Biochemist: A phenylalanine stands out in the loop just before the two glycines that end our target, a MoaD/ThiS family protein from Micrococcales. The binder is a nanobody, and both chains are numbered sequentially, without an antibody scheme.

Target sequence: MATLRFFAGAAEAAQTETATLDAGTIGELRTQLGEHYGSKFVRVLGLCSLLVNGARASDDAVTLAPTDTVDVLPPFAGG

Starting nanobody: QVQLVESGGGLVQAGGSLRLSCAASGSIGIIDMYGWYRQAPGKQRDFLAVIDSRGMTAYADSVKGRFTISRDNAKNTAYLQMNSLKVEDTAVYYCAALVFGDGPEDYWGQGTQVTVSS

Structural biologist: The structures and binding effects we discuss are all model predictions, and experiments might show something different. Every mutation is in the nanobody, and each candidate is compared with the baseline, the best design so far.

Biochemist: What does D52Y/F100L do, in CDR2 and CDR3?

Structural biologist: It ranks worse than the start. An acid becomes aromatic and an aromatic becomes aliphatic, but neither design has a reliable pose, so contacts cannot explain the drop.

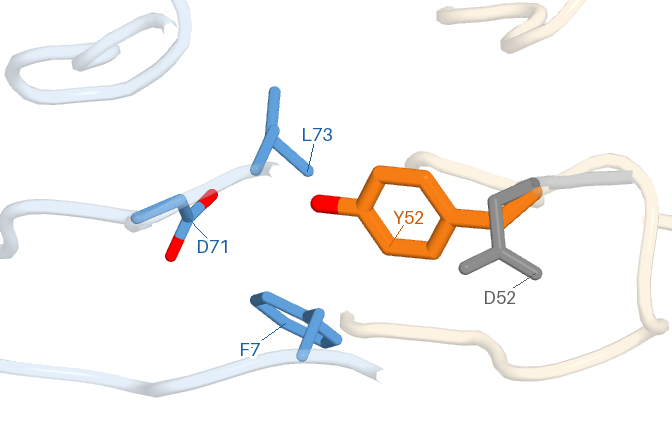
D52Y near target F7, D71 and L73, with the old binder laid onto the new pose; old side chains are gray, new ones orange and target residues blue. These views use one predicted model apiece and draw its polar contacts as dashes; the text counts only contacts that most of the models share.

Biochemist: And G35F, in CDR1?

Structural biologist: Predicted affinity is lower. A large ring where there was no side chain could cause crowding, but the binding mode remains too uncertain to tell.

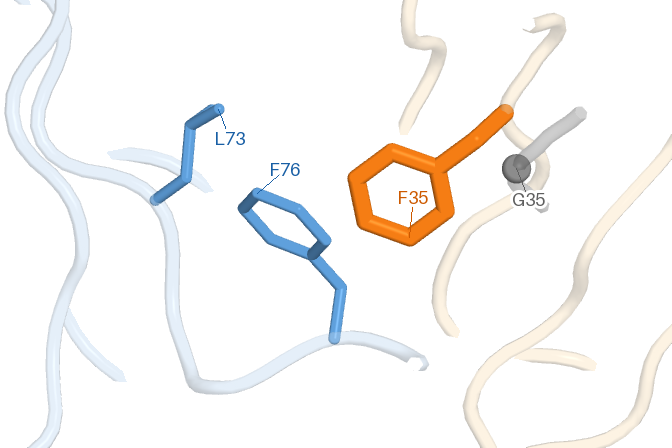
G35F with target L73 and F76.

Biochemist: What about A96N, at the base of CDR3?

Structural biologist: It scores level with the start, which stays the baseline. The larger, polar side chain leaves the nanobody's placement unresolved.

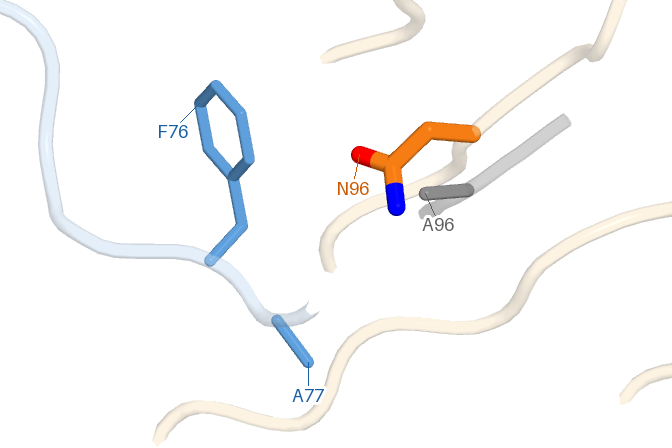
A96N with target F76 and A77.

Biochemist: How does D106S fare, further along CDR3?

Structural biologist: It ranks better and becomes the baseline. A credible pose appears, with S106 resting against target F76 and A77 and hydrogen bonding to the A77 backbone. A small, neutral hydroxyl probably suits this nonpolar stretch better than a carboxylate, which is costly to strip of water.

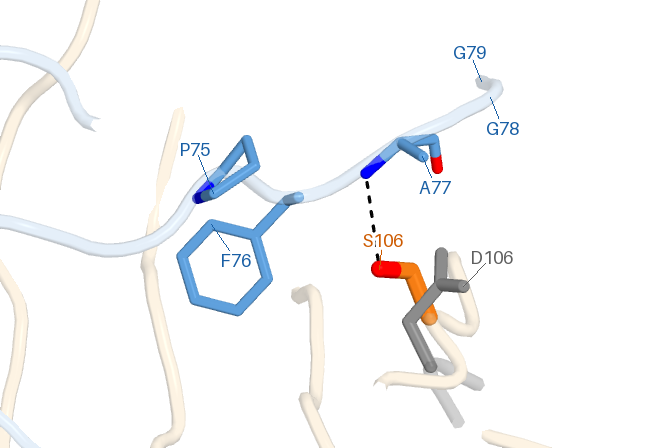
D106S beside the target's tail, P75 to G79.

Biochemist: What happens with D52E/R54H in CDR2?

Structural biologist: Predicted affinity is much lower, and the pose becomes uncertain. In the baseline, D52 lies against target F7 and A8 and hydrogen bonds to the A8 backbone. R54 forms a salt bridge with target E17 and a hydrogen bond to the F6 backbone. A longer acid and a shorter, mostly neutral histidine could each upset that arrangement.

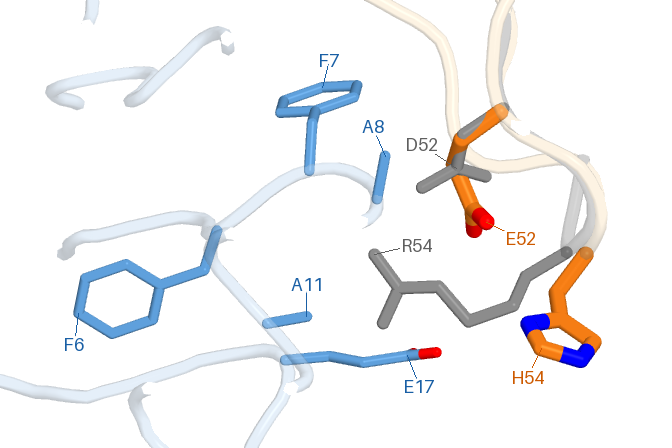
D52E/R54H with target F6, F7, A8 and E17.

Biochemist: Suppose D52E comes with a CDR1 mutation, as Y34L/D52E?

Structural biologist: That scores below the baseline. L34 gives up the tyrosine's marginal contact with target F76, and E52 still touches target F7 but no longer bonds to A8. The nanobody's M33 also loses target A8, and its R54 loses the F6 backbone bond. Glutamate may be too long here, though Y34L could share the blame.

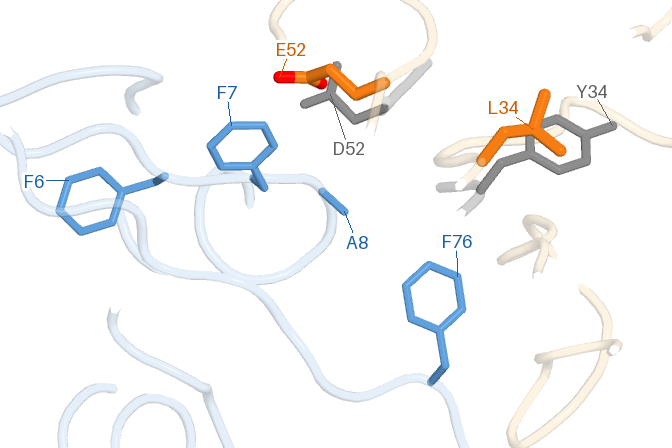
Y34L/D52E with target F6, F7, A8 and F76.

Biochemist: And R54D/M56G, both in CDR2?

Structural biologist: It ranks far worse, with no dependable pose. Aspartate puts a negative charge where arginine paired with target E17, and glycine removes the methionine that covered target R5 and F7. Either could be damaging.

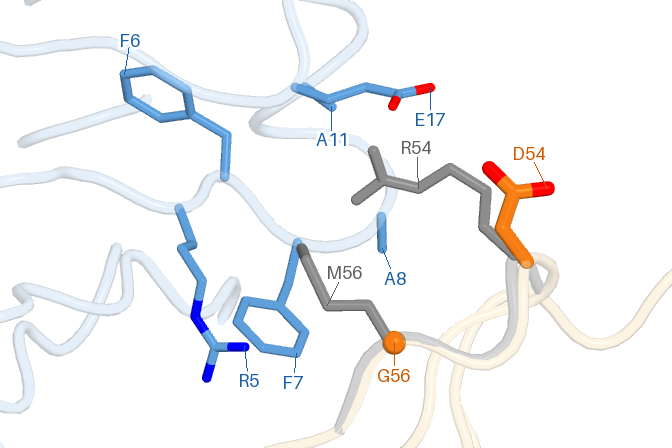
R54D/M56G laid onto the earlier pose, with target R5, F7 and E17.

Biochemist: What comes of Y59H/F100Y, in CDR2 and CDR3?

Structural biologist: Predicted affinity is higher, and both mutations are carried forward. Y100 keeps the phenylalanine's contact with target G9 and adds a hydrogen bond to its backbone, a natural use for the new hydroxyl. H59, like the tyrosine before it, only grazes target G54, while the nanobody's D61 now packs there. The extra bond is a plausible reason, but neither mutation is tested alone.

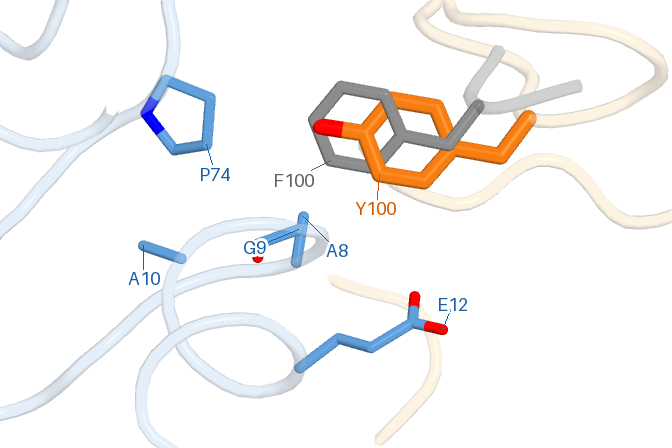
F100Y with target A8, G9, A10 and P74.

Biochemist: How about R54N/Y100R, in the same two loops?

Structural biologist: It ranks about the same, so the baseline stays. N54 trades the salt bridge and F6 backbone bond for a hydrogen bond to target E17, and R100 has no lasting target contact. The nanobody's D32 gains contact with target A8, while its D52 sits near the like charge of E17. The contacts do not readily explain why these losses cost so little.

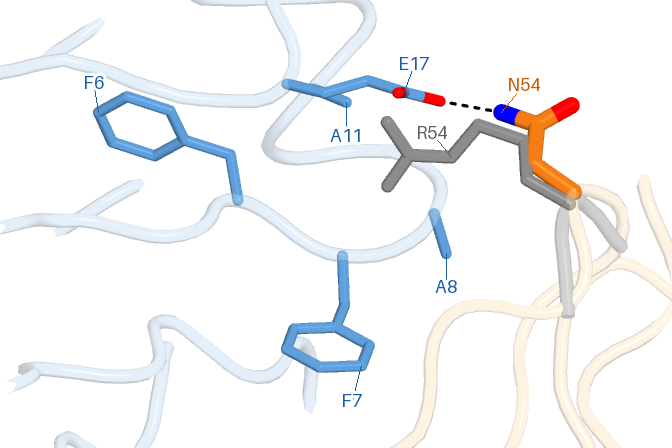
R54N with target F6, F7, A8 and E17.

Biochemist: What does R54D/M56G do on the current baseline?

Structural biologist: Again it scores far below, and the pose is unreliable. H59 and Y100 apparently cannot make up for removing both the partner of target E17 and the cover over target R5 and F7.

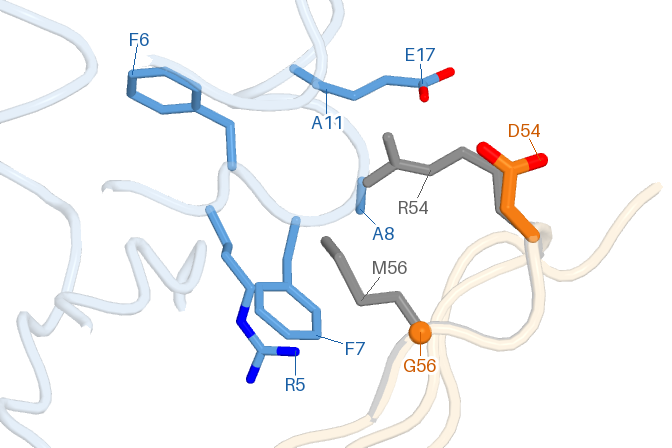
R54D/M56G overlaid on the earlier pose, near target R5, F7 and E17.

Biochemist: And T57E, in CDR2?

Structural biologist: Predicted affinity is essentially unchanged, and it is not kept. Position 57 hydrogen bonds to target R5 through its own backbone, which either residue can do. The nanobody's D61 picks up target A55, without evident benefit.

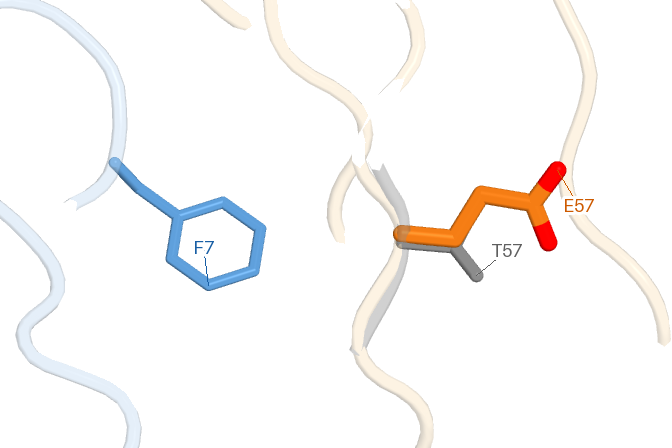
T57E with target F7.

Biochemist: What about G35W/A58R, in CDR1 and CDR2?

Structural biologist: The pair ranks much worse and has no trustworthy pose. G35 lay at the edge of target F76, and A58 fitted against target F7 and D71. Arginine might in principle pair with D71, but both replacements are bulky and may not fit.

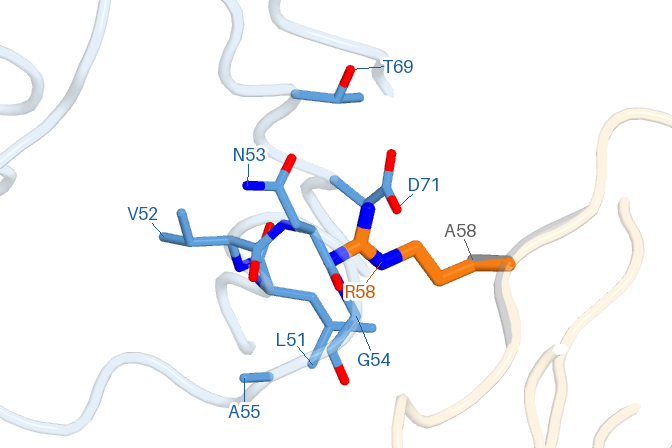
A58R laid onto the earlier pose, with target L51, G54 and D71.

Biochemist: How does M56G/S106G do, in CDR2 and CDR3?

Structural biologist: Predicted affinity is far lower, and the placement is uncertain. The glycines remove the side chain lying over target R5 and F7 and the one meeting target F76 and A77. That probably weakens two separate patches at once.

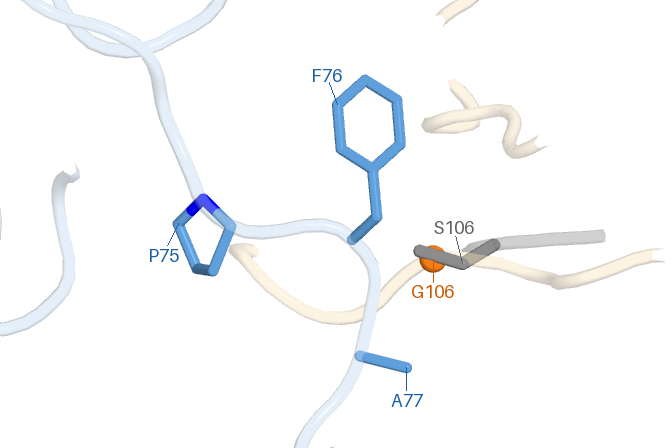
S106G with target P75, F76 and A77.

Biochemist: And A58P, in CDR2?

Structural biologist: It scores well below the baseline. Proline keeps target F7 and D71 and adds L73, and the nanobody's D61 reaches target A55. However, its M33 loses target A8 and P74, and its V50 loses F7. The rigid ring seems to gain local contact at the expense of packing elsewhere.

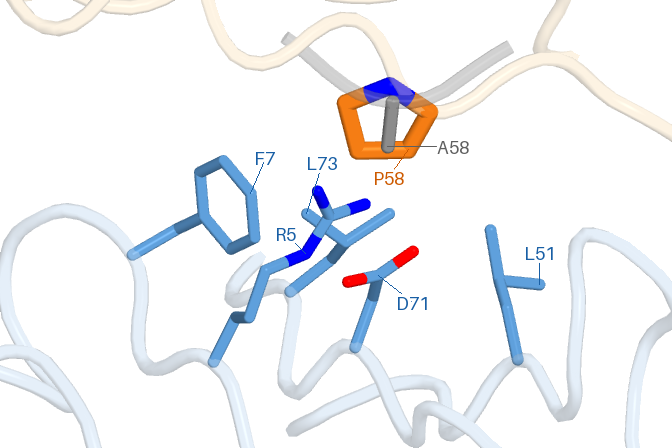
A58P with target F7, D71 and L73.

Biochemist: What happens with A58L/A97P, in CDR2 and CDR3?

Structural biologist: It ranks far worse, and no clear pose emerges. Leucine may overfill alanine's place by target F7 and D71. A97 only brushed target F76, but proline could distort the strand leading into CDR3.

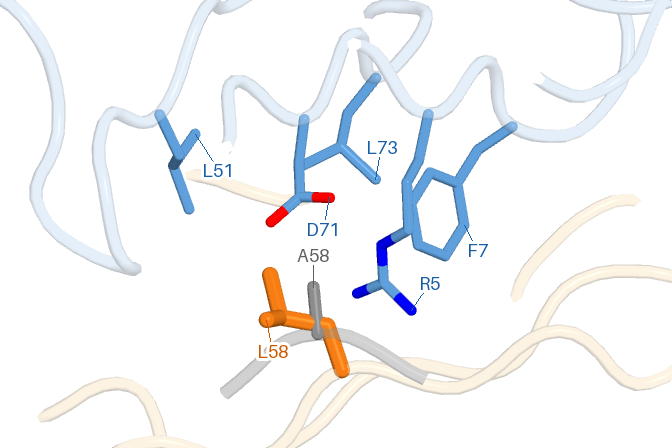
A58L with target F7, L51, D71 and L73.

Biochemist: And G35P/A58G, in CDR1 and CDR2?

Structural biologist: Predicted affinity is much lower, with the binding mode in doubt. Glycine removes the methyl group touching target F7 and D71, while proline constrains the backbone near target F76. Their effects cannot be separated.

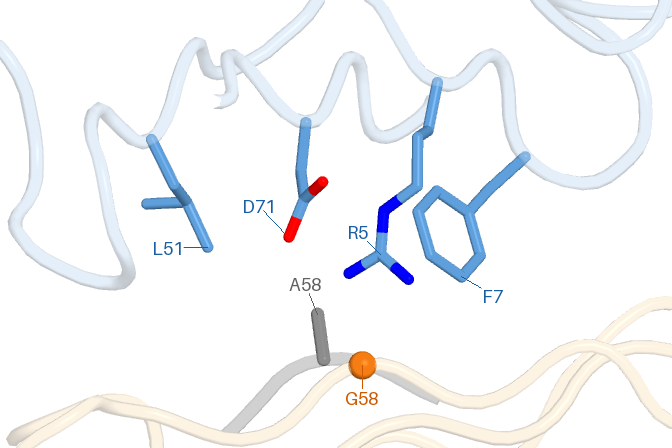
A58G with target R5, F7 and D71.

Biochemist: What does R54I do in CDR2?

Structural biologist: It scores below the baseline. Isoleucine still touches target E17 but makes neither the salt bridge nor the F6 backbone bond, and a new contact between nanobody L98 and target P74 does not compensate. Together with the asparagine candidate, this suggests that E17 prefers a hydrogen bond donor.

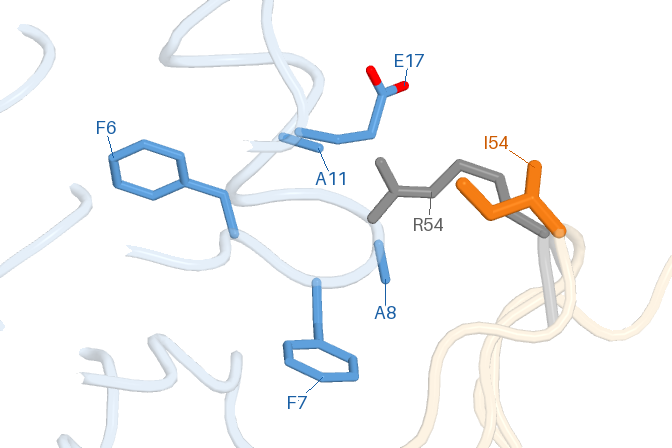
R54I with target F6, A11 and E17.

Biochemist: How about G35K/L98F, in CDR1 and CDR3?

Structural biologist: That ranks much worse, without a convincing pose. L98 packed against target F76, and G35 lay just beside that ring. A charged lysine or a larger aromatic could each disturb this nonpolar patch.

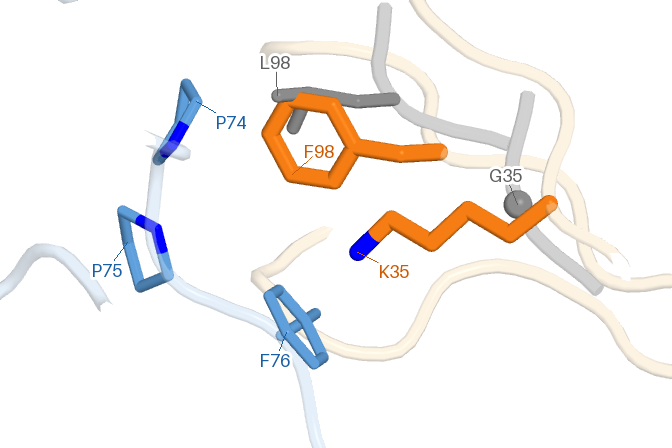
G35K/L98F with target P74, P75 and F76.

Biochemist: And T57E/V99F, in CDR2 and CDR3?

Structural biologist: Predicted affinity is higher, and both are kept. E57 retains the backbone bond to target R5. Since T57E alone made little difference, V99F or the combination is the likely cause. Neither valine nor phenylalanine at 99 touches the target consistently, so contacts leave the gain unexplained.

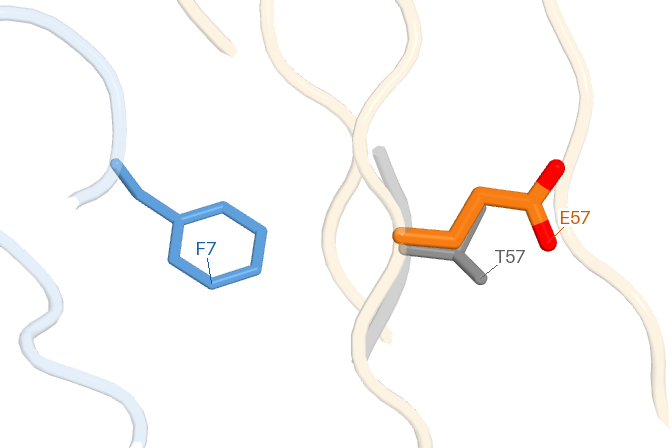
T57E beside target F7.

Biochemist: Which design comes out best overall?

Structural biologist: That one, carrying T57E/Y59H/V99F/F100Y/D106S. It ranks far better than the start, and its interface is predicted with confidence.

Final nanobody: QVQLVESGGGLVQAGGSLRLSCAASGSIGIIDMYGWYRQAPGKQRDFLAVIDSRGMEAHADSVKGRFTISRDNAKNTAYLQMNSLKVEDTAVYYCAALFYGDGPESYWGQGTQVTVSS

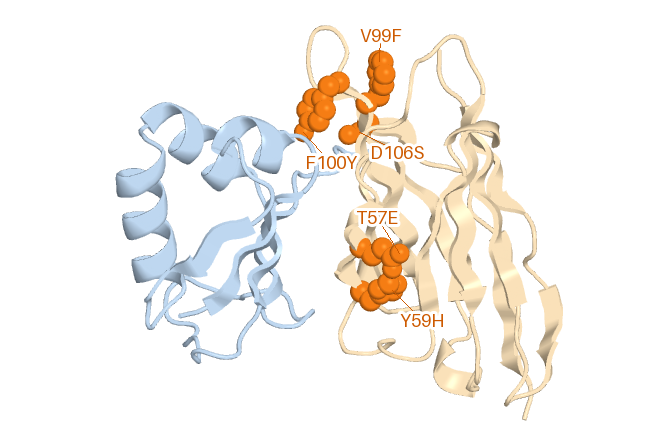
The final complex, target pale blue and binder pale orange, with side chains that differ from the start as orange spheres.

Biochemist: So what does this target want from a binder?

Structural biologist: The predictions favor nonpolar packing around two target phenylalanines. F76 is surrounded by the nanobody's M33, Y37, V50, A96, L98, S106 and W108, while F7 meets its M33, V50, D52, M56 and A58. Framework F47 covers target L51 and L73.

They also favor hydrogen bonds to the target's backbone: a short acid at 52 for A8, a small neutral hydroxyl at 106 for A77, and perhaps tyrosine at 100 for G9, though one candidate loses that bond without an overall cost. Position 54 appears to need a donor for target E17, such as arginine, while 57 works through its backbone and accepts threonine or glutamate.

The things to avoid are an acid at 106, isoleucine at 54 and proline at 58. Every candidate that replaces the nanobody's G35, D52, M56 or A58 ranks worse, though mostly alongside another mutation, so the predictions favor leaving those four as they are.